The target is the outer membrane lipoprotein carrier protein LolA from Bacteroidota.

Target sequence: MKKYILAFTALLTVSVAFAQSSANARNILDKAYSTYENSKGIRMVFNVTTTDEKGTAYQAQKGTALAKGNKFKIEMPTIDTWFDGKTQWVLMKDINEVNINNPSNEEIASISPLALLSMYKTGYTLNAPVSKTINGKSAFVIDMTPTAGKSDFKKVSVSIDKKTSTVLQVDIILKDGMKNKIDIGDYNANYNFPDSEFVFDKDNHKGVEIVDLR

Starting minibinder sequence: MLTKEEIEEIKKIEKEKAYIKFLKKLASIFKNAPFMSPKLIEASYENVFEAYPERLEEIEQIQ

Co-folded model of the target and the binder:
């Protein structure tokens, strides 16, 4: 009789600790998402490192992201992307060509900072936050695993600055073994961007070839 | 003042330039694929081969 009571108590303790740990992870991510969602203008500098399934790391690519709610602009050495909430422009700078499309919500989730940050809300199991130092800052690291088998992601790890509730790093492991690590620096949310910031303006891109895929 | 030979050489040069432009567009899609959605990648490929239909047949034969 005492054996079953102790085993039942231990099982209940583990279950309660797991539920509290998942709730803590969700609360941390809720705060980070709310800070992002409510901003009139976010600017961040980021560094993307891609590693193949054999562990070979490719040249890191630096970029700048501007965001205002669901709108964003991403600038990188070879590609610039604008999204105004409906229409996406993708400028391939090495050939001076812009593609115009209206992406689906699933397509936006692969590149949108807000959509990526919202992934924890549904379809993922959230692990307990782990305290780590990330880029010299105290962070919560939260691992997310898809609950269904249809996702291309195997695991997503999000690192949140404990002091500011801003994203420091996103580490994505794809099912094919590819890895993307996004390091975020120079985060500033003090901007008030006009909506025109998130729309492609061909007058600023002389000689651009326009391809309308809508 | 252009001879027949000069006209044919210009045509050859223009064909080579068009082929180089085709290759650059393909290379740009491959280079930027990690940052593009699957549907945008597909649409970008379709656009390239719409402009160079003879190359689509060539590529499909390889596959």
């Amino acid at each position: 009789m005492k054996k079953y009571i102790l085993a039942f108590t231990a099982l209940l303790t583990v279950s309660v600790a797991f539920a509290q740990s998942s709730a803590n992870a969700r609360n941390i991510l809720d705060k980070a998402y709310s800070t992002y969602e409510n901003s009139k203008g976010i600017r961040m500098v980021f560094n993307v490192t891609t590693t193949d399934e054999k562990g070979t790391a490719y040249q890191a690519q630096k970029g700048t992201a501007l965001a205002k709610g669901n709108k964003f602009k991403i600038e990188m050495p070879t590609i610039d992307t604008w999204f105004d909430g409906k229409t996406q422009w993708v400028l391939m700078k090495d050939i001076n060509e812009v593609n115009i499309n209206n992406p689906s919500n699933e397509e936006i989730a692969s590149i949108s900072p807000l959509a990526l940050l919202s992934m924890y809300k549904t379809g993922y199991t959230l692990n307990a936050p782990v305290s780590k130092t990330i880029n010299g800052k105290s962070a919560f690291v939260i691992d997310m695993t898809p609950t269904a088998g249809k996702s291309d992601f195997k695991k997503v790890s999000v690192s949140i600055d404990k002091k500011t509730s801003t994203v420091l790093q996103v580490d994505i492991i794809l099912k094919d073994g590819m890895k993307n690590k996004i390091d975020i620096g120079d985060y500033n949310a003090n901007y008030n961007f006009p909506d025109s910031e998130f729309v492609f303006d061909k007058d600023n891109h002389k000689g651009v070839e326009i391809v309308d895929l809508r | 003042m252009l001879t027949k030979e000069e006209i044919e050489e210009i045509k050859k040069i223009e064909k080579e330039k068009a082929y180089i432009k085709f290759l650059k567009k393909l290379a740009s899609i491959f280079k930027n694929a990690p940052f593009m959605s699957p549907k945008l990648i597909e649409a970008s490929y379709e656009n390239v081969f719409e402009a160079y239909p003879e190359r689509l047949e060539e590529i499909e034969q390889i596959q």

Structures and outcomes alike are computed, so every verdict comes from a modelled complex rather than an experiment.

## Candidate 1

The starting binder, the first working design, has no reliable placement on LolA. What does K25I, in its first helix, do?

Prediction: The substitution is expected to be deleterious and is dropped. This candidate cannot be placed reliably either, so no contacts explain the result.

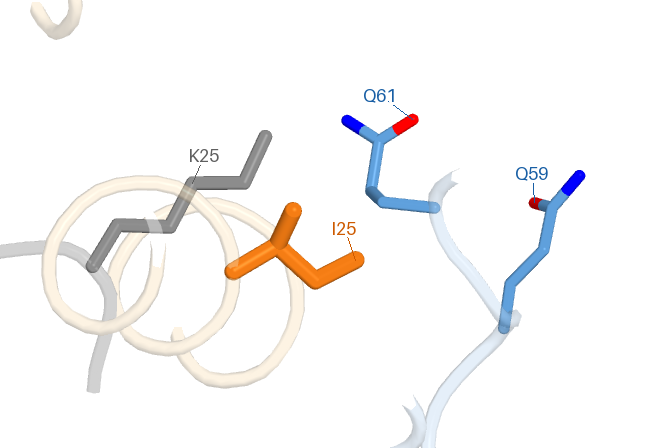
K25I near target Q59 and Q61, with the old binder laid onto the new pose; close-ups show old side chains in gray, new ones in orange and target residues in blue. In every panel, a dashed line is a polar contact in that particular model; the text goes by what most predictions agree on, which may be fewer bonds.

## Candidate 2

Still without trustworthy contacts, how does the binder respond to K25R/E54K, one substitution in each helix?

Prediction: Strongly beneficial, and this becomes the working design. The binder now has a defined pose, with R25 lying against target I95 and forming a salt bridge to E97. Binder K54 makes no lasting contact, so arginine's broad charged group is the likelier cause, though neither substitution is tested alone.

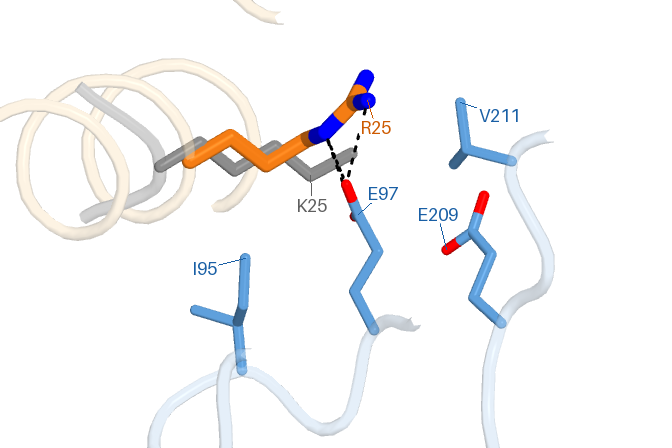
K25R with target I95, E97, E209 and V211.

## Candidate 3

Binder loop residue L2 has no regular partner, while K31 in the first helix touches target T78 and pairs with D94. What follows from L2F/K31Q?

Prediction: The pair is modelled as beneficial, and both are carried forward. F2 also lacks a partner. Q31 keeps T78 but gives up the salt bridge, and binder L40 leaves target N101. These contacts do not explain the gain.

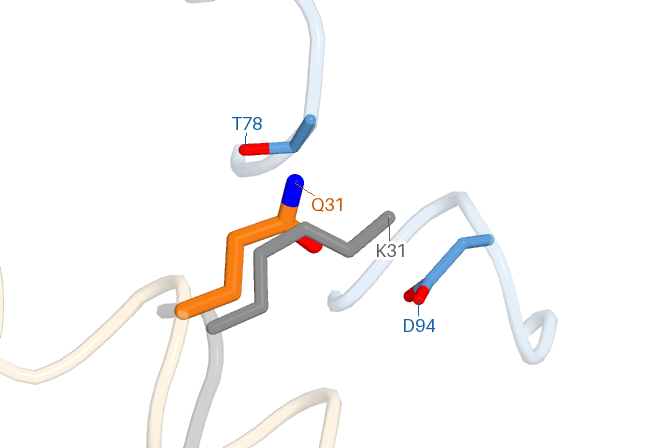
K31Q beside target T78 and D94.

## Candidate 4

In the first helix, S28 hydrogen-bonds to target D94 and touches I95, while N32 hydrogen-bonds to target T78 and rests against it and I79. How does S28A/N32T fare?

Prediction: It comes out deleterious and is set aside. A28 meets target M92 and I95, T32 keeps I79, and binder L40 regains target N101. Both hydrogen bonds vanish, however, and the added packing probably cannot replace them.

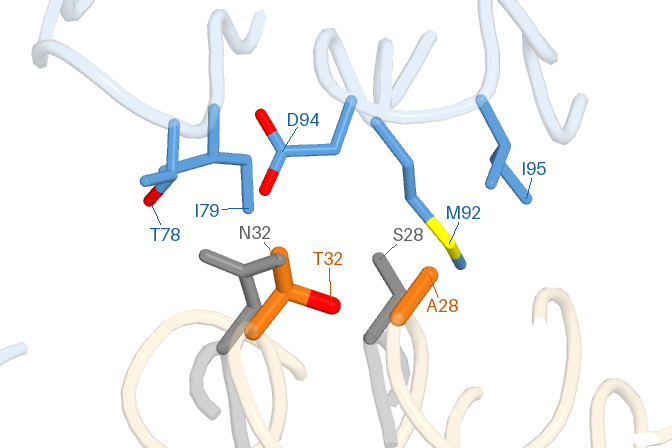
S28A/N32T among target T78, I79, M92, D94 and I95.

## Candidate 5

I29 in the first helix contacts target M92, and L40 in the second contacts target V90. What is the effect of I29L/L40T?

Prediction: A strongly deleterious effect is computed, so the working design stands. L29 still reaches M92, but T40 only grazes target Q88, N101 and E107, and binder M36 loses M92. Threonine may be too short and polar to cover V90, although I29L could contribute.

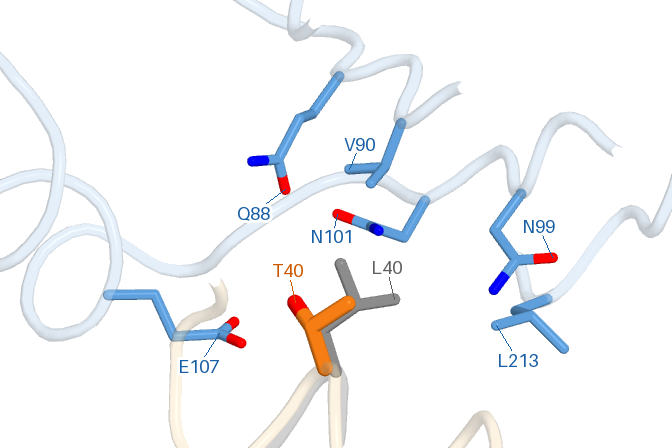
L40T with target Q88, V90, N101 and E107.

## Candidate 6

K17 in the first helix has no consistent contact, and N47 in the second lies against target V211 and L213. Does K17E/N47Q matter?

Prediction: The pair is predicted to be neutral and is not kept. E17 stays free and Q47 retains both neighbors, plausibly because one amide replaces another. Binder R25 slips off target I95 without an evident net cost.

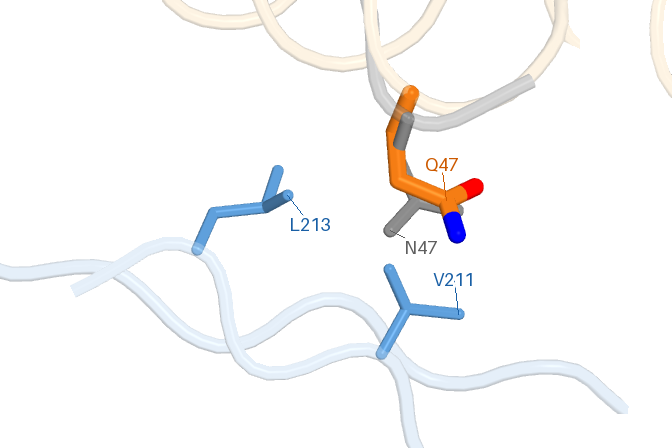
N47Q next to target V211 and L213.

## Candidate 7

M36, in the loop between the binder's helices, sits against target I79 and M92, and binder L40 covers target V90. What happens with M36Y/L40G?

Prediction: This is strongly deleterious in the model and is discarded. The binder no longer has a dependable pose. Glycine removes a hydrophobic side chain and can loosen a helix, while rigid tyrosine may not fit where methionine does; either could be responsible.

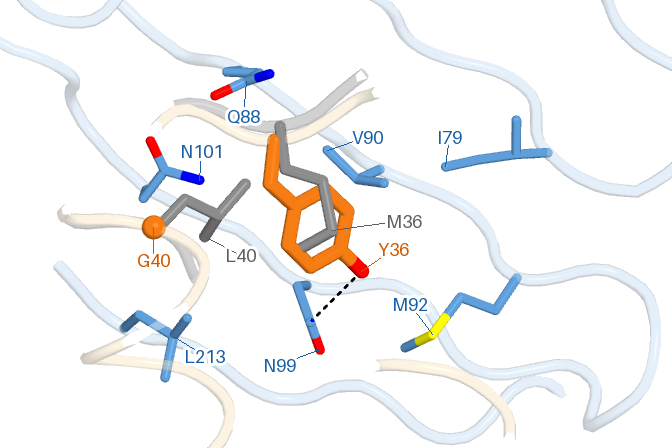
M36Y/L40G with target I79, V90, M92 and their neighbors.

## Candidate 8

With binder Q31 touching target T78 and binder L40 on target V90, what does Q31N/L40I bring?

Prediction: Though conservative, the pair is expected to be strongly deleterious and is rejected. N31 loses contact, and I40 meets target N101 instead of V90. Binder M36 and S37 lose their packing with target M92 and hydrogen bond to E107, respectively, while R25 adds packing with target E97. Isoleucine's different branching may displace the loop, but its share is not isolated.

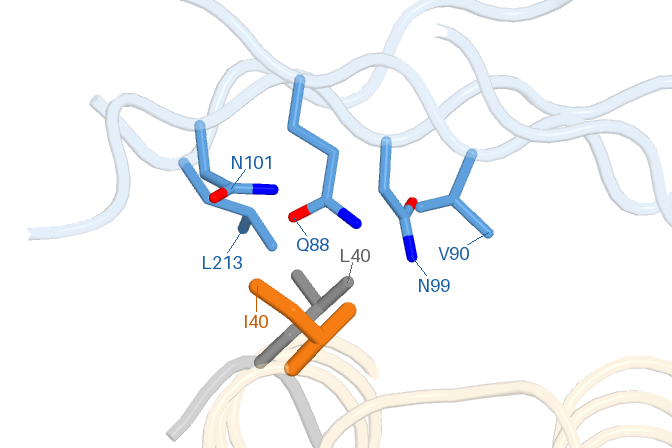
L40I near target Q88, V90, N99 and N101.

## Candidate 9

Binder F2 makes no persistent contact with LolA. What if F2L restores the leucine?

Prediction: The reversal is neutral, and F2 stays. L2 likewise finds no partner, which suggests that K31Q supplies the gain in candidate 3.

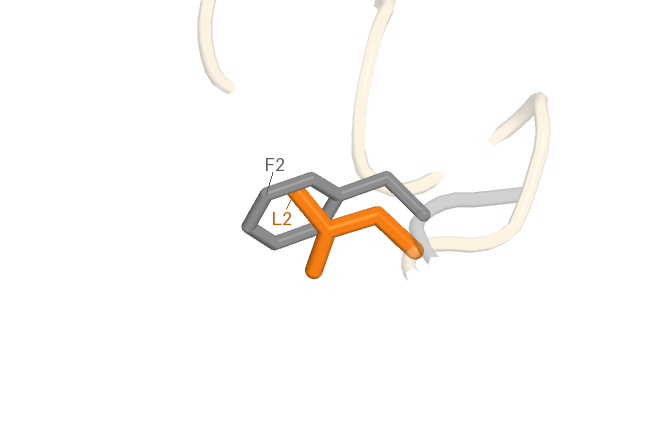
F2L, with no target residue near enough to draw.

## Candidate 10

S37 in the binder's connecting loop hydrogen-bonds to E107 on a target helix. How does S37F compare?

Prediction: Strongly deleterious, so serine remains. The candidate cannot be positioned with confidence. Phenylalanine has no hydroxyl to offer E107, and its ring probably crowds this polar spot.

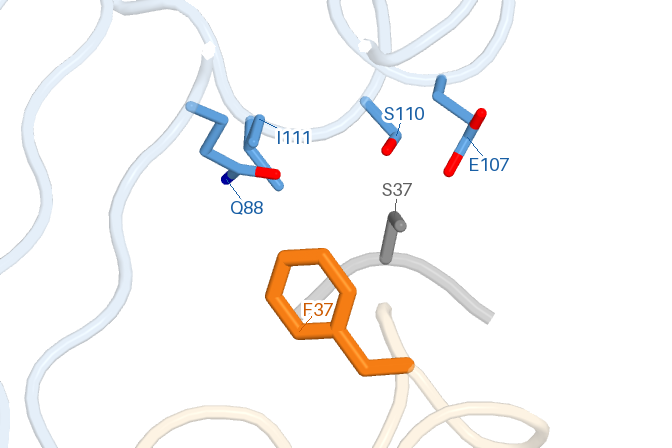
S37F laid onto the earlier design's pose, with target Q88, E107, S110 and I111.

## Candidate 11

S44 in the second helix hydrogen-bonds to N99 on a target strand. What comes of S44M?

Prediction: The substitution is computed to be beneficial and joins the working design. M44 nestles against target M92 and N99. Binder N32, M36 and L40 gain target M92, V90 and N101, respectively, while binder I29 eases off M92 and N47 leaves target V211. A long, flexible, nonpolar chain seems to fill space over the strands, outweighing the lost hydrogen bond.

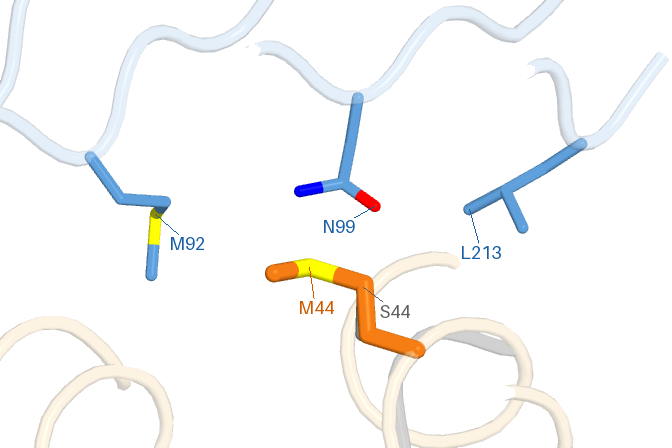
S44M with target M92, N99 and L213.

## Candidate 12

Binder M44 now spans target M92 and N99. What does M44A change?

Prediction: Alanine is predicted to be deleterious, and methionine is retained. A44 only brushes target N99 and L213. Some earlier contacts return, but binder M36 loses target I79 and V90, and binder N32 loses M92. The position apparently needs reach as well as nonpolar character.

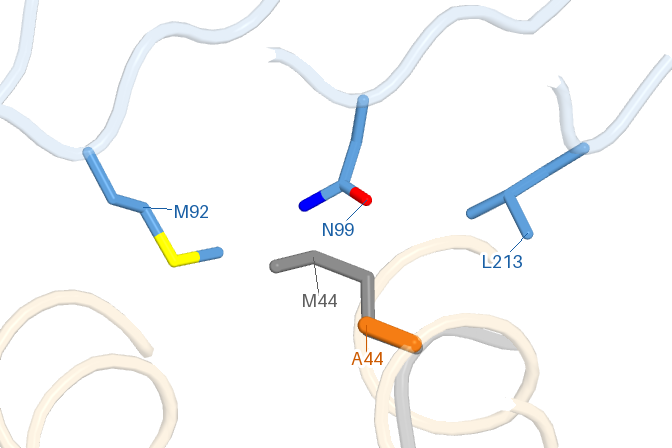
M44A beside target M92, N99 and L213.

## Candidate 13

Binder N32 hydrogen-bonds to target T78 and contacts I79 and M92, while binder M44 meets target M92 and N99. Where does N32H/M44S rank?

Prediction: It ranks as deleterious and is not adopted. H32 keeps the hydrogen bond and I79 but lacks M92, S44 bonds to N99 again, and binder M36 leaves target I79 and V90. Removing methionine could account for the decline, leaving histidine's effect uncertain.

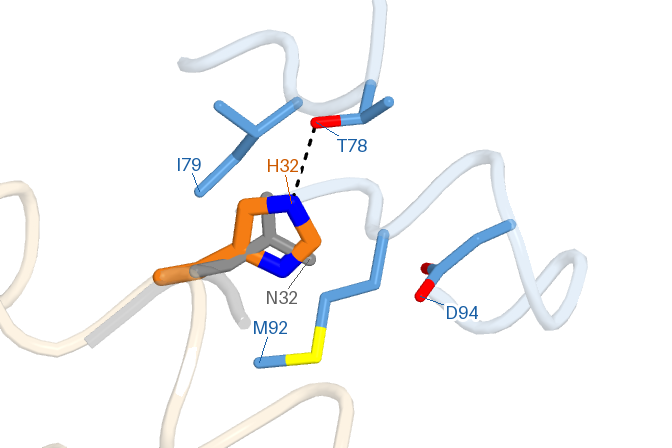
N32H among target T78, I79, M92 and D94.

## Candidate 14

Binder loop residue F35 lies across target Q61, M76 and I79. What about F35I/M44S, which also replaces the methionine on target M92 and N99?

Prediction: The model finds this strongly deleterious, and neither is kept. I35 holds M76 and I79 but misses Q61. S44 bonds to N99, and binder M36 again loses target I79 and V90. The drop exceeds that expected from serine alone, suggesting that the broad aromatic ring matters.

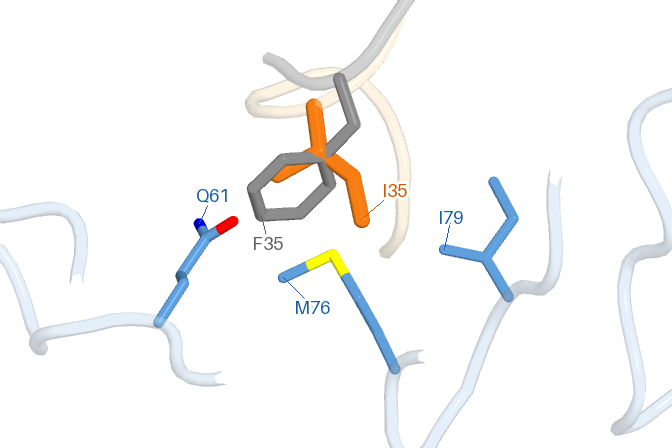
F35I with target Q61, M76 and I79.

## Candidate 15

K21 in the first helix forms a salt bridge with target E209, and K39 in the second leans on target E107. What results from K21E/K39Q?

Prediction: A strongly deleterious outcome leaves both lysines in place. Q39 still touches E107, but E21 puts negative charge near target E97 and E209. Target M92 loses binder N32 and M36 while regaining I29. Repulsion is the likeliest cause, although K39Q is not tested separately.

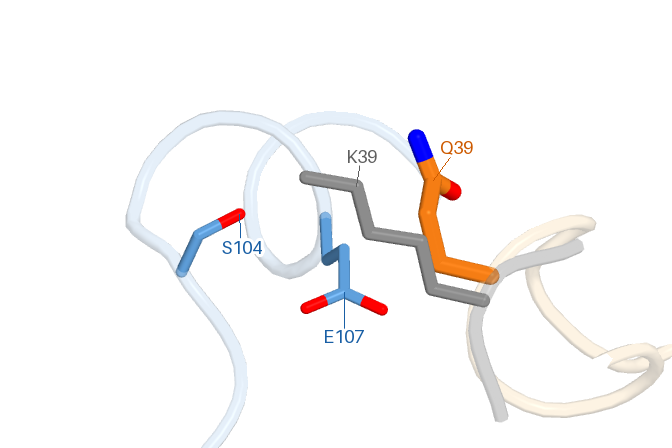
K39Q near target S104 and E107.

## Candidate 16

Binder S28 bonds to target D94 and touches I95, and binder M36 covers target I79, V90 and M92. How does S28F/M36K do?

Prediction: It is expected to be strongly deleterious and is dropped. No credible pose remains. A bulky ring may clash with the target loop, and burying lysine among nonpolar residues is probably costly, but the two effects cannot be separated.

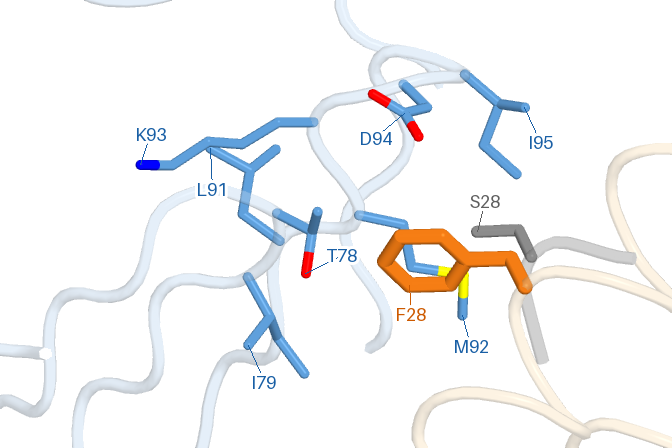
S28F with target T78, M92, D94, I95 and nearby residues.

## Candidate 17

Binder I29 now only skims target M92, whereas binder M44 sits against target M92 and N99. What is the verdict on I29T/M44A?

Prediction: Deleterious, leaving the working design unchanged. T29 and A44 make only glancing contacts, and binder M36 loses target I79 and V90. The result resembles M44A alone, so the missing methionine probably explains most of it.

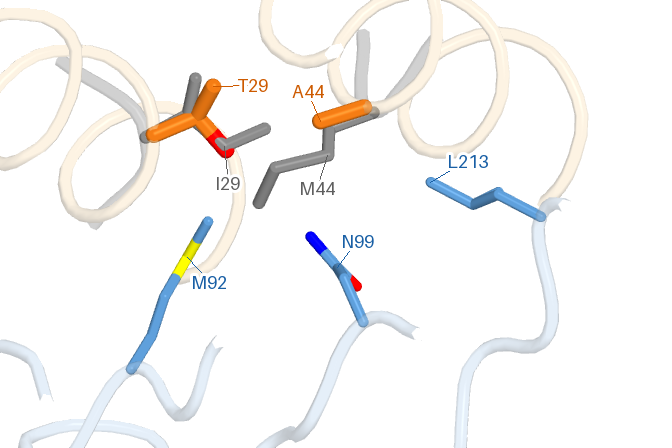
I29T/M44A with target M92, N99 and L213.

## Candidate 18

What if M44N places an amide where the binder's methionine meets target M92 and N99?

Prediction: Asparagine is computed to be strongly deleterious, so M44 stays. N44 hydrogen-bonds to N99, but binder N32, M36 and L40 lose target M92, V90 and N101, respectively. A hydrogen bond again seems a poor trade for packing, though the contacts do not clearly show why asparagine fares worse than serine or alanine.

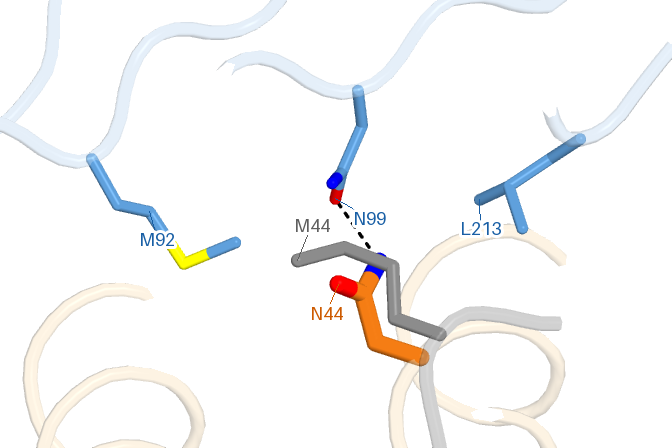
M44N next to target M92, N99 and L213.

## What LolA wants from a binder

The best design overall is candidate 11, carrying L2F/K25R/K31Q/S44M/E54K. It has a confidently predicted interface and ranks far above the start.

Final sequence: MFTKEEIEEIKKIEKEKAYIKFLKRLASIFQNAPFMSPKLIEAMYENVFEAYPKRLEEIEQIQ

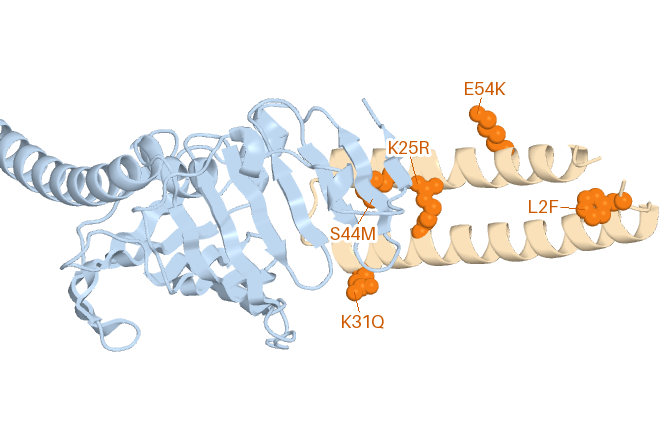
The final complex, with LolA in pale blue, the binder in pale orange and side chains that differ from the start as orange spheres.

The predictions favor a hydrophobic center: aromatic F35 over target Q61, M76 and I79, flexible M36 over target I79, V90 and M92, leucine at 40 on target V90 and N101, and a long nonpolar chain at 44 reaching target M92 and N99.

Around it, they favor positive K21 and R25 opposite target E209 and E97, and small polar S28, N32 and S37 hydrogen-bonding to target D94, T78 and E107, respectively. Binder K39 and N47 add contacts with target E107 and L213, and glutamine appears preferable to lysine at 31.

Single substitutions argue against isoleucine at binder position 25, a bulky ring at 37, and short or polar residues at 44. Less certainly, paired substitutions disfavor negative charge at 21, lost hydrogen bonds at 28 and 32, loss of the ring at 35, charge or a ring at 36, and shorter or beta-branched residues at 40.